# Side-chain chemistry of a minibinder against a phage CI repressor

An exposed strand edge flanked by nonpolar side chains poses a double chemical problem. A partner must replace the water that hydrogen-bonds to the backbone while also fitting the uneven, greasy surface on either side. Here that site belongs to the bacteriophage CI repressor protein of Campylobacter sp. FOBRC14, and the partner is a 63-residue minibinder.

Target sequence, which may be a single domain: MTKKEFDDTLKRLSLSRQEFCKITGLAYSTVSNWNDEKLPLPSWVDSWLVNYERSSSYDEIKRQILKIECPKNSIILSMADTNEHIIVEKKEPKVGDKVVVMNDAQMSVKEYPAKGEIIGVVVQILKK

Starting binder: QRLEDMTAAELIEELQKRNVAIIWEHDYAIVYDMETKRFTTVRGKYMLDILREIYVEVILENQ

Computed backbone of the complex, before any changes:
Amino acid sequence: MTKKEFDDTLKRLSLSRQEFCKITGLAYSTVSNWNDEKLPLPSWVDSWLVNYERSSSYDEIKRQILKIECPKNSIILSMADTNEHIIVEKKEPKVGDKVVVMNDAQMSVKEYPAKGEIIGVVVQILKK
Amino acid sequence: QRLEDMTAAELIEELQKRNVAIIWEHDYAIVYDMETKRFTTVRGKYMLDILREIYVEVILENQ
Repeated sequence: MTKKEFDDTLKRLSLSRQEFCKITGLAYSTVSNWNDEKLPLPSWVDSWLVNYERSSSYDEIKRQILKIECPKNSIILSMADTNEHIIVEKKEPKVGDKVVVMNDAQMSVKEYPAKGEIIGVVVQILKK
Repeated sequence: QRLEDMTAAELIEELQKRNVAIIWEHDYAIVYDMETKRFTTVRGKYMLDILREIYVEVILENQ
């Protein structure tokens, strides 16, 4: 990981060098002195930032879920690579309903009628 | 009914009675049980296996 990549990654994660130092226990001068020519970044920094990003995303998901008021007899689903939380009810779908289907170990949202095992009807969509 | 015989739709039908949230990642799910207010993590490759584990954690072990 280059110094530029490190600084760009911190900015993308909204993480200051000061915060990075606080969490990792490194002195600020240690991090400031890293350079690609004579004092390159330690090899662990890249994987540490990857893991930090995953942990931050996990905490954000928890905060989002805690704010949702889910109706009785409903379930909240959120699938990988979507920007939505969906509220799903088990009920008989009608043509034009959005339904969650299971096909080959994957869930997806489709318009009824749809092929696959119908898990339930989408009754509400919330942005993450 | 035996756990291994339950379909994904049947598992979801039971889970919706408790108002759970399931957040799927590629190799795990984050589960929030709104009744107990607990977060847990379930690992697995296949969604049906994850759903079975969620059913055990939320329904069978918290009754």

The binder lays its first strand along target residues Ile76 to Ala80. Its sheet faces a target helix bearing Tyr58, Ile61, Ile65 and Leu66, while its helices meet the surface around target Ile75, Met107 and Ile119. Each design below makes one swap in the running best, initially the starting binder. Every structure and outcome reflects a computational prediction of the interface, and none is a laboratory measurement.

## The first helix, the paired strand and their connecting loop

Introduced into the running best, valine in place of Ile12 produces no net change in predicted binding. Isoleucine, in the binder's first helix, rests against target Ile75 and Ile119, and valine reaches both despite being a carbon shorter. Like every swap that merely ties, this one is not carried forward.

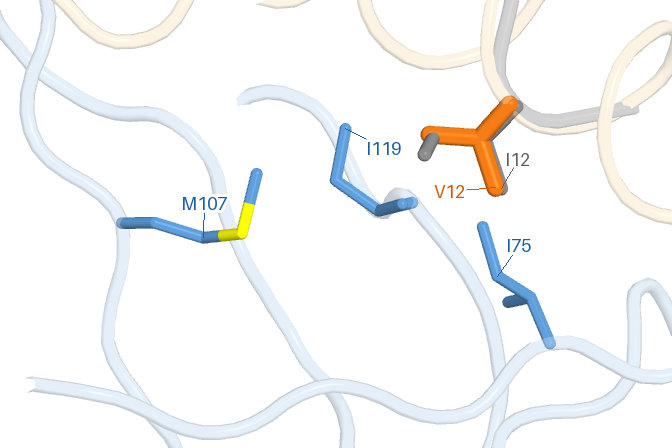
Valine (orange) in place of binder Ile12 (gray), with target Ile75, Met107 and Ile119 in blue. Dashes in these pictures mark polar contacts in a single prediction; the text goes by what most predictions agree on, which may be fewer bonds.

Grafting valine in place of Ile22 onto the running best leaves its modelled grip unchanged. This residue of the paired strand gives up side-chain contact with target Ile75 and Leu77 but retains its backbone hydrogen bonds to Ile76 and Ser78. The pairing appears to matter more here than the lost packing.

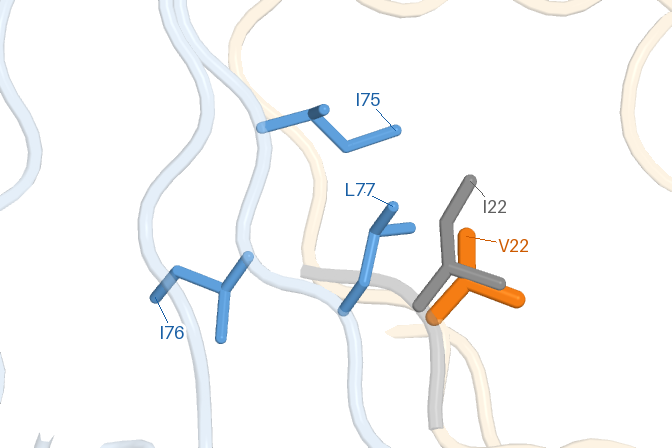
Valine in place of binder Ile22, beside target Ile75, Ile76 and Leu77.

The design with tyrosine in place of Asn19 is predicted to be a worse binder than the running best. From the loop before the paired strand, asparagine hydrogen-bonds to the backbone of target Pro71 and Ser74, whereas tyrosine lies against Pro71 and Lys72. Binder Val20 also loses its backbone bond to target Ile76, suggesting that the ring disturbs the start of the strand pairing.

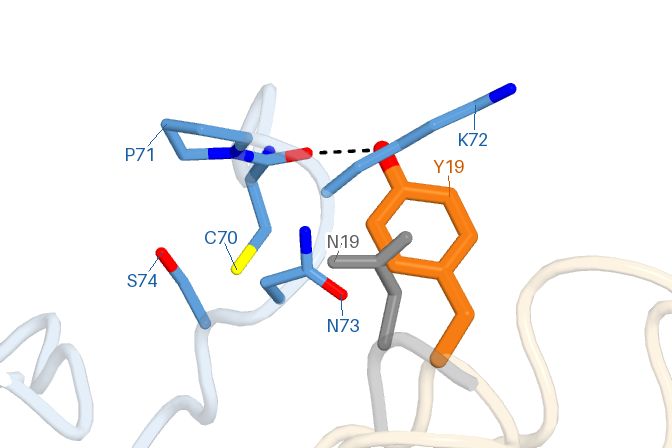
Tyrosine in place of binder Asn19, with the target segment from Cys70 to Ser74.

## The second helix and the third strand

Put simply, phenylalanine in place of Leu48 is expected to make this binder stick much as before. Leucine, in the second helix, only grazes target Met102. Phenylalanine settles against Met102 and Ala105 and forms a backbone hydrogen bond with the latter, yet these added contacts bring no evident benefit.

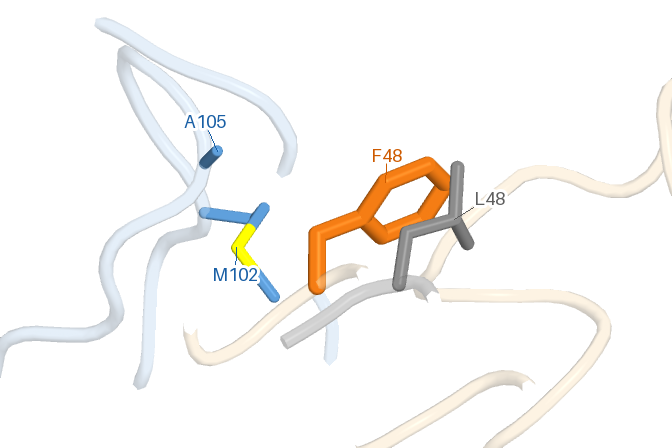
Phenylalanine in place of binder Leu48, near target Met102 and Ala105.

Arginine in place of Phe39 merits attention because it impairs predicted binding. Phenylalanine projects from the third strand onto Lys62, Ile65 and Leu66 of the target helix, while arginine cannot be placed with confidence. A flexible cation is probably a poor match for a largely nonpolar patch bordered by a lysine.

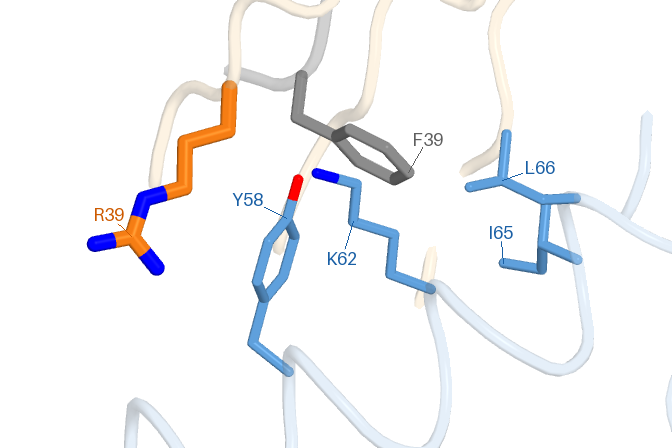
Arginine in place of binder Phe39, with target Tyr58, Lys62, Ile65 and Leu66.

For predicted binding, tryptophan in place of Phe39 is strongly beneficial, and this design becomes the running best. The indole meets the same target residues, Lys62, Ile65 and Leu66, and its broader face plausibly covers them more fully. Nearby, target Tyr58 gains packing from binder Ile23 and a hydrogen bond from binder Glu25, although some packing elsewhere is lost. Part of the benefit may therefore come from how the sheet sits on the helix.

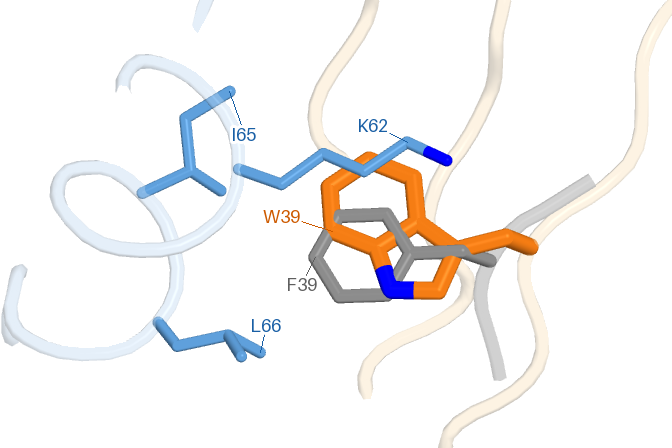
Tryptophan in place of binder Phe39, with target Lys62, Ile65 and Leu66.

## The binder's loops and helices

Introduced into the running best, which now carries Trp39, arginine in place of Asn19 produces no net change in computed binding. The hydrogen bonds to the target backbone give way to packing against Cys70, Pro71 and Lys72. Losing those bonds is thus unlikely to explain the tyrosine result alone. Arginine spares the adjacent strand pairing, perhaps because it bends more readily, though the two swaps are made in different backgrounds.

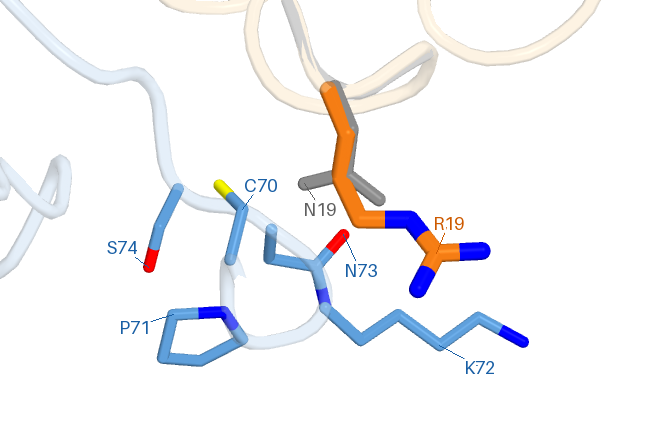
Arginine in place of binder Asn19, alongside target residues Cys70 to Ser74.

Grafting alanine in place of Ile12 onto the running best leaves its predicted grip about the same. Alanine still touches target Ile119 but no longer reaches Ile75. Together with the valine design, this suggests that the position needs little bulk.

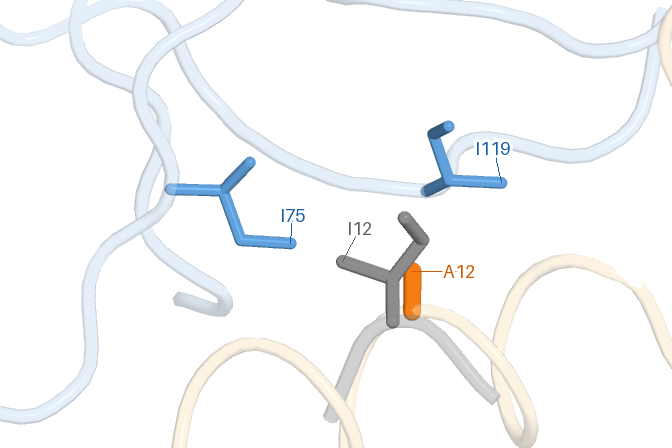
Alanine in place of binder Ile12, with target Ile75 and Ile119.

The design with valine in place of Leu3 is modelled to be as good a binder as the running best. Neither side chain makes lasting contact with the target from this amino-terminal loop, which is consistent with the tie.

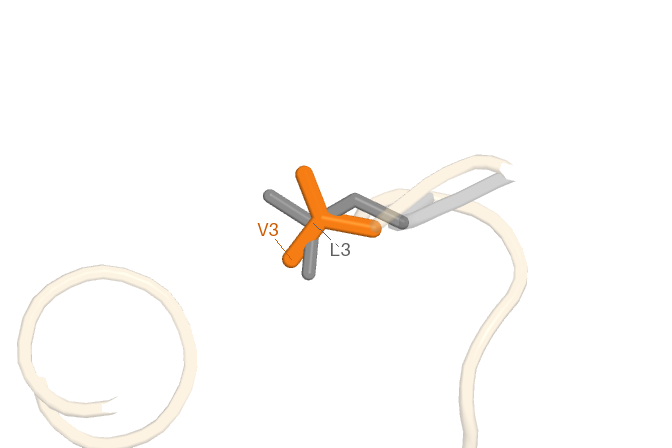
Valine in place of binder Leu3, with no target residue near enough to be drawn.

Put simply, leucine in place of Met34 is predicted to make the binder stick less tightly. Methionine extends from a binder loop to target Cys70 and Ile76, whereas leucine only brushes Cys70. Both are nonpolar, so the likely difference is the reach and flexibility of methionine's unbranched chain.

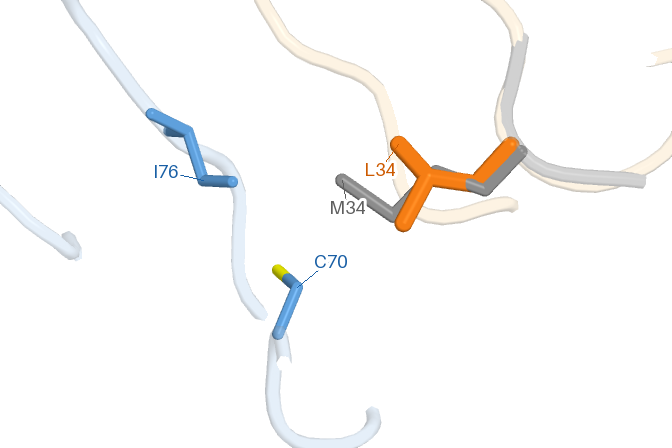
Leucine in place of binder Met34, near target Cys70 and Ile76.

Glutamine in place of Met47 is worth a look because it does not move predicted binding. Methionine, in the second helix, spreads over target Met102 and the stretch from Asp104 to Met107. Glutamine keeps only the packing on Gln106, but hydrogen-bonds to the backbone of Met107 and shifts a main-chain bond from Asp104 to Ala105. Polar contacts may offset the lost nonpolar ones.

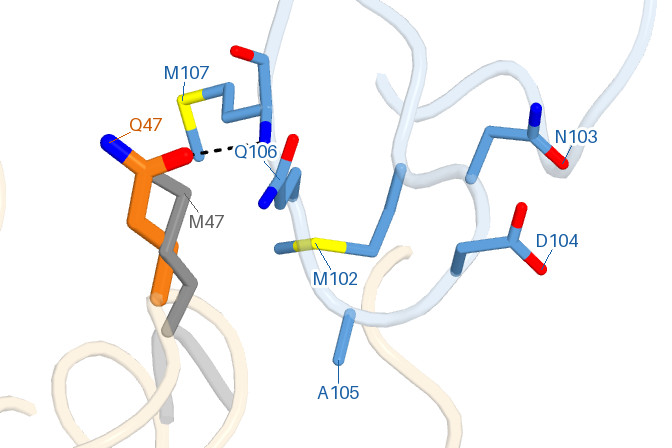
Glutamine in place of binder Met47, with target residues Met102 to Met107.

## The central hairpin and the adjoining helix

For computed binding, glutamine in place of Ile23 is detrimental. Isoleucine points from the paired strand toward target Tyr58, Ile61 and Ile65. Glutamine keeps contact with Ile61 and finds hydrogen bonds to target Ser78 and Lys128, but leaves Tyr58 and Ile65. Binder Glu25 and Tyr28 also lose their hydrogen bonds to Tyr58. The new polar contacts apparently cannot make up for this retreat from the target helix.

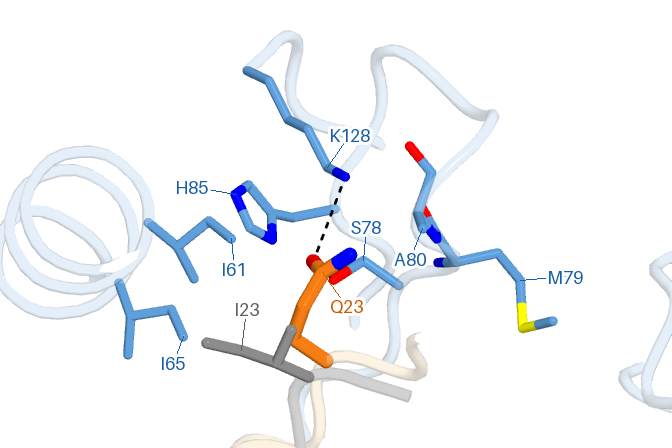
Glutamine in place of binder Ile23, with target residues including Ile61, Ile65, Ser78 and Lys128.

Introduced into the running best, methionine in place of Ala21 produces a large loss in predicted binding. Alanine's methyl group sits against target Ile65 and Ile76, where helix meets strand. Methionine touches Ile65 and Cys70 instead, and binder Gln16 loses contact with target Glu89 and Lys90. The space is probably too tight for a long side chain, forcing the surrounding interface to shift.

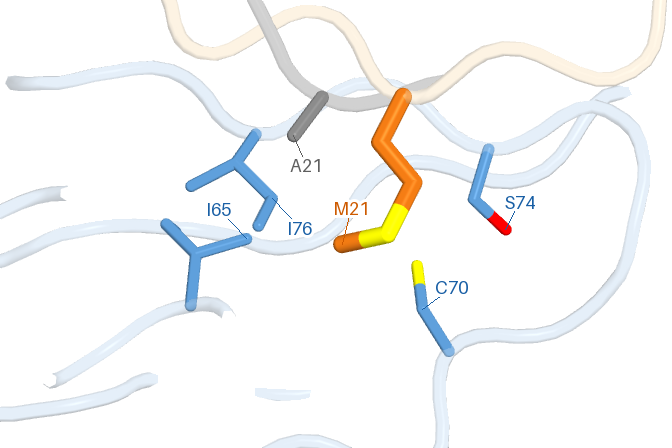
Methionine in place of binder Ala21, among target Ile65, Cys70, Ser74 and Ile76.

Grafting phenylalanine in place of His26 onto the running best leaves its expected grip unchanged. Histidine, in the hairpin loop, makes only glancing contact with target Asp81, and phenylalanine finds no steady partner. The position seems peripheral.

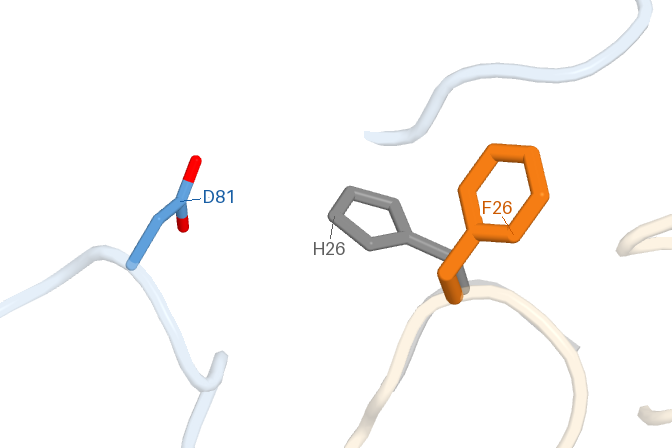
Phenylalanine in place of binder His26, near target Asp81.

The design with tyrosine in place of Trp24 is predicted to bind as well as the running best. Tyrosine preserves the strand's backbone bonds to target Ser78 and Ala80 and still lies against Met79 and Met107, giving up Met102. A smaller aromatic ring appears sufficient here.

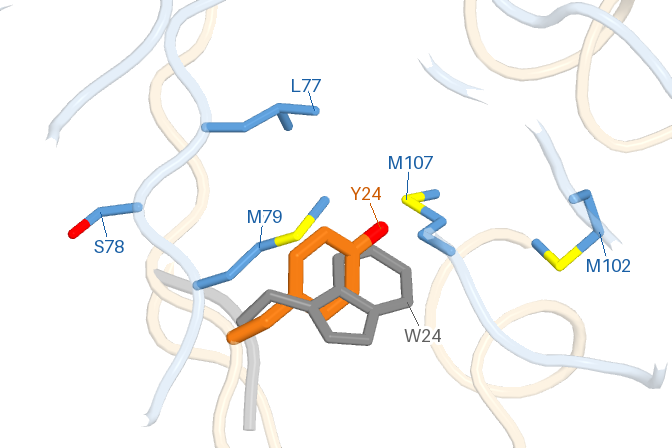
Tyrosine in place of binder Trp24, with target Leu77, Ser78, Met79, Met102 and Met107.

Put simply, glutamate in place of Tyr28 is computed to make the binder stick just as before. Tyrosine, in the second strand, both touches and hydrogen-bonds to target Tyr58, whereas glutamate forms a salt bridge with target Arg54. One interaction seems roughly to pay for the other.

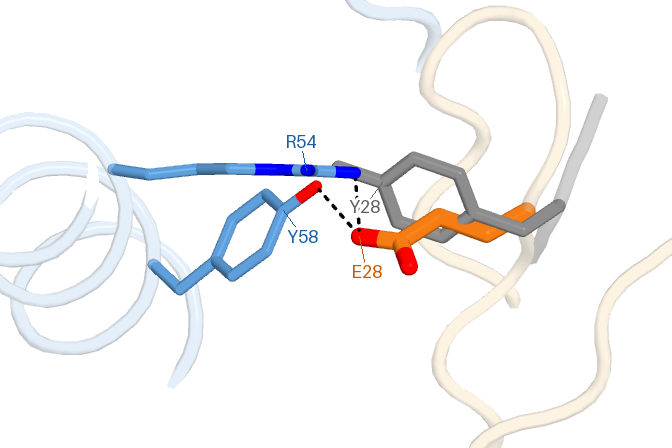
Glutamate in place of binder Tyr28, with target Arg54 and Tyr58.

Alanine in place of Gln16 merits attention because it improves predicted binding, and the swap is kept. Glutamine, in the first helix, touches target Asn73 to Ile75, Glu89 and Lys90, and hydrogen-bonds to the backbone of Val88 and Lys90. Alanine contacts only Asn73 and Ser74 but makes a main-chain hydrogen bond with Ser74, while binder Asn19 gains contact with target Cys70. The small, helix-favoring residue may let the backbones approach more comfortably.

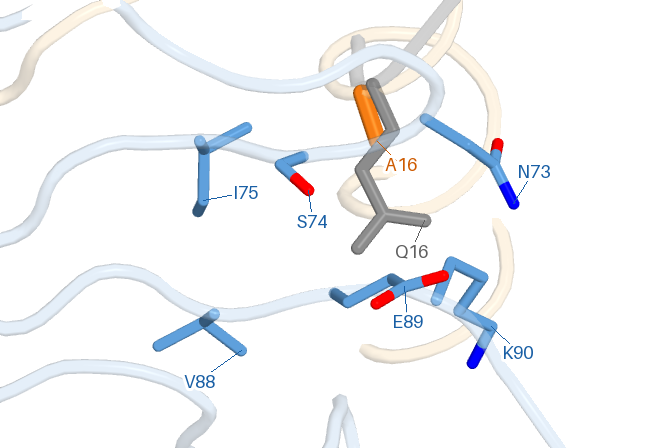
Alanine in place of binder Gln16, with target Asn73 to Ile75 and Val88 to Lys90.

## The interface as a whole

The best design overall carries tryptophan in place of Phe39 and alanine in place of Gln16. It is predicted to bind far better than the starting binder, and its interface is modelled with confidence.

Final binder: QRLEDMTAAELIEELAKRNVAIIWEHDYAIVYDMETKRWTTVRGKYMLDILREIYVEVILENQ

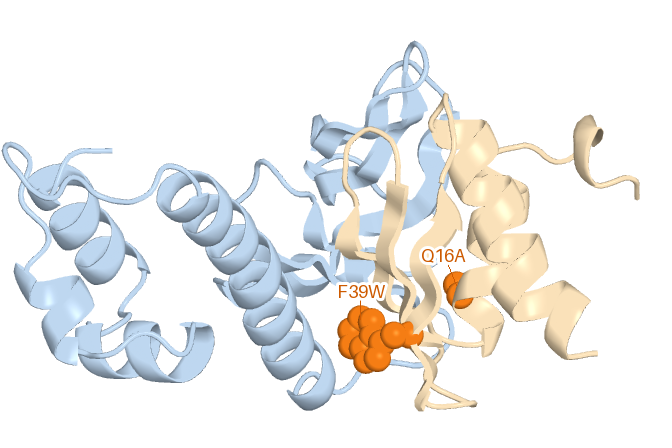
The final complex, with the target in pale blue, the binder in pale orange and the changed side chains, Ala16 and Trp39, as orange spheres.

The predictions favor a binder that pairs residues 20 to 24 with the target strand and covers the neighboring helix with well-fitted nonpolar side chains. On the binder, that means a broad aromatic ring at position 39, a small residue at 21, a hydrophobe such as isoleucine at 23 and methionine's reach at 34. At position 16 they prefer alanine to glutamine, despite its smaller footprint.

They disfavor bulk at binder position 21 most strongly, and also arginine at 39, glutamine at 23, leucine at 34 and tyrosine at 19. Positions 3, 12, 22, 24, 26, 28, 47 and 48 tolerate the individual swaps tried without gaining from them. In these models, the target rewards intact strand pairing and side chains sized to their place more reliably than it rewards additional contacts.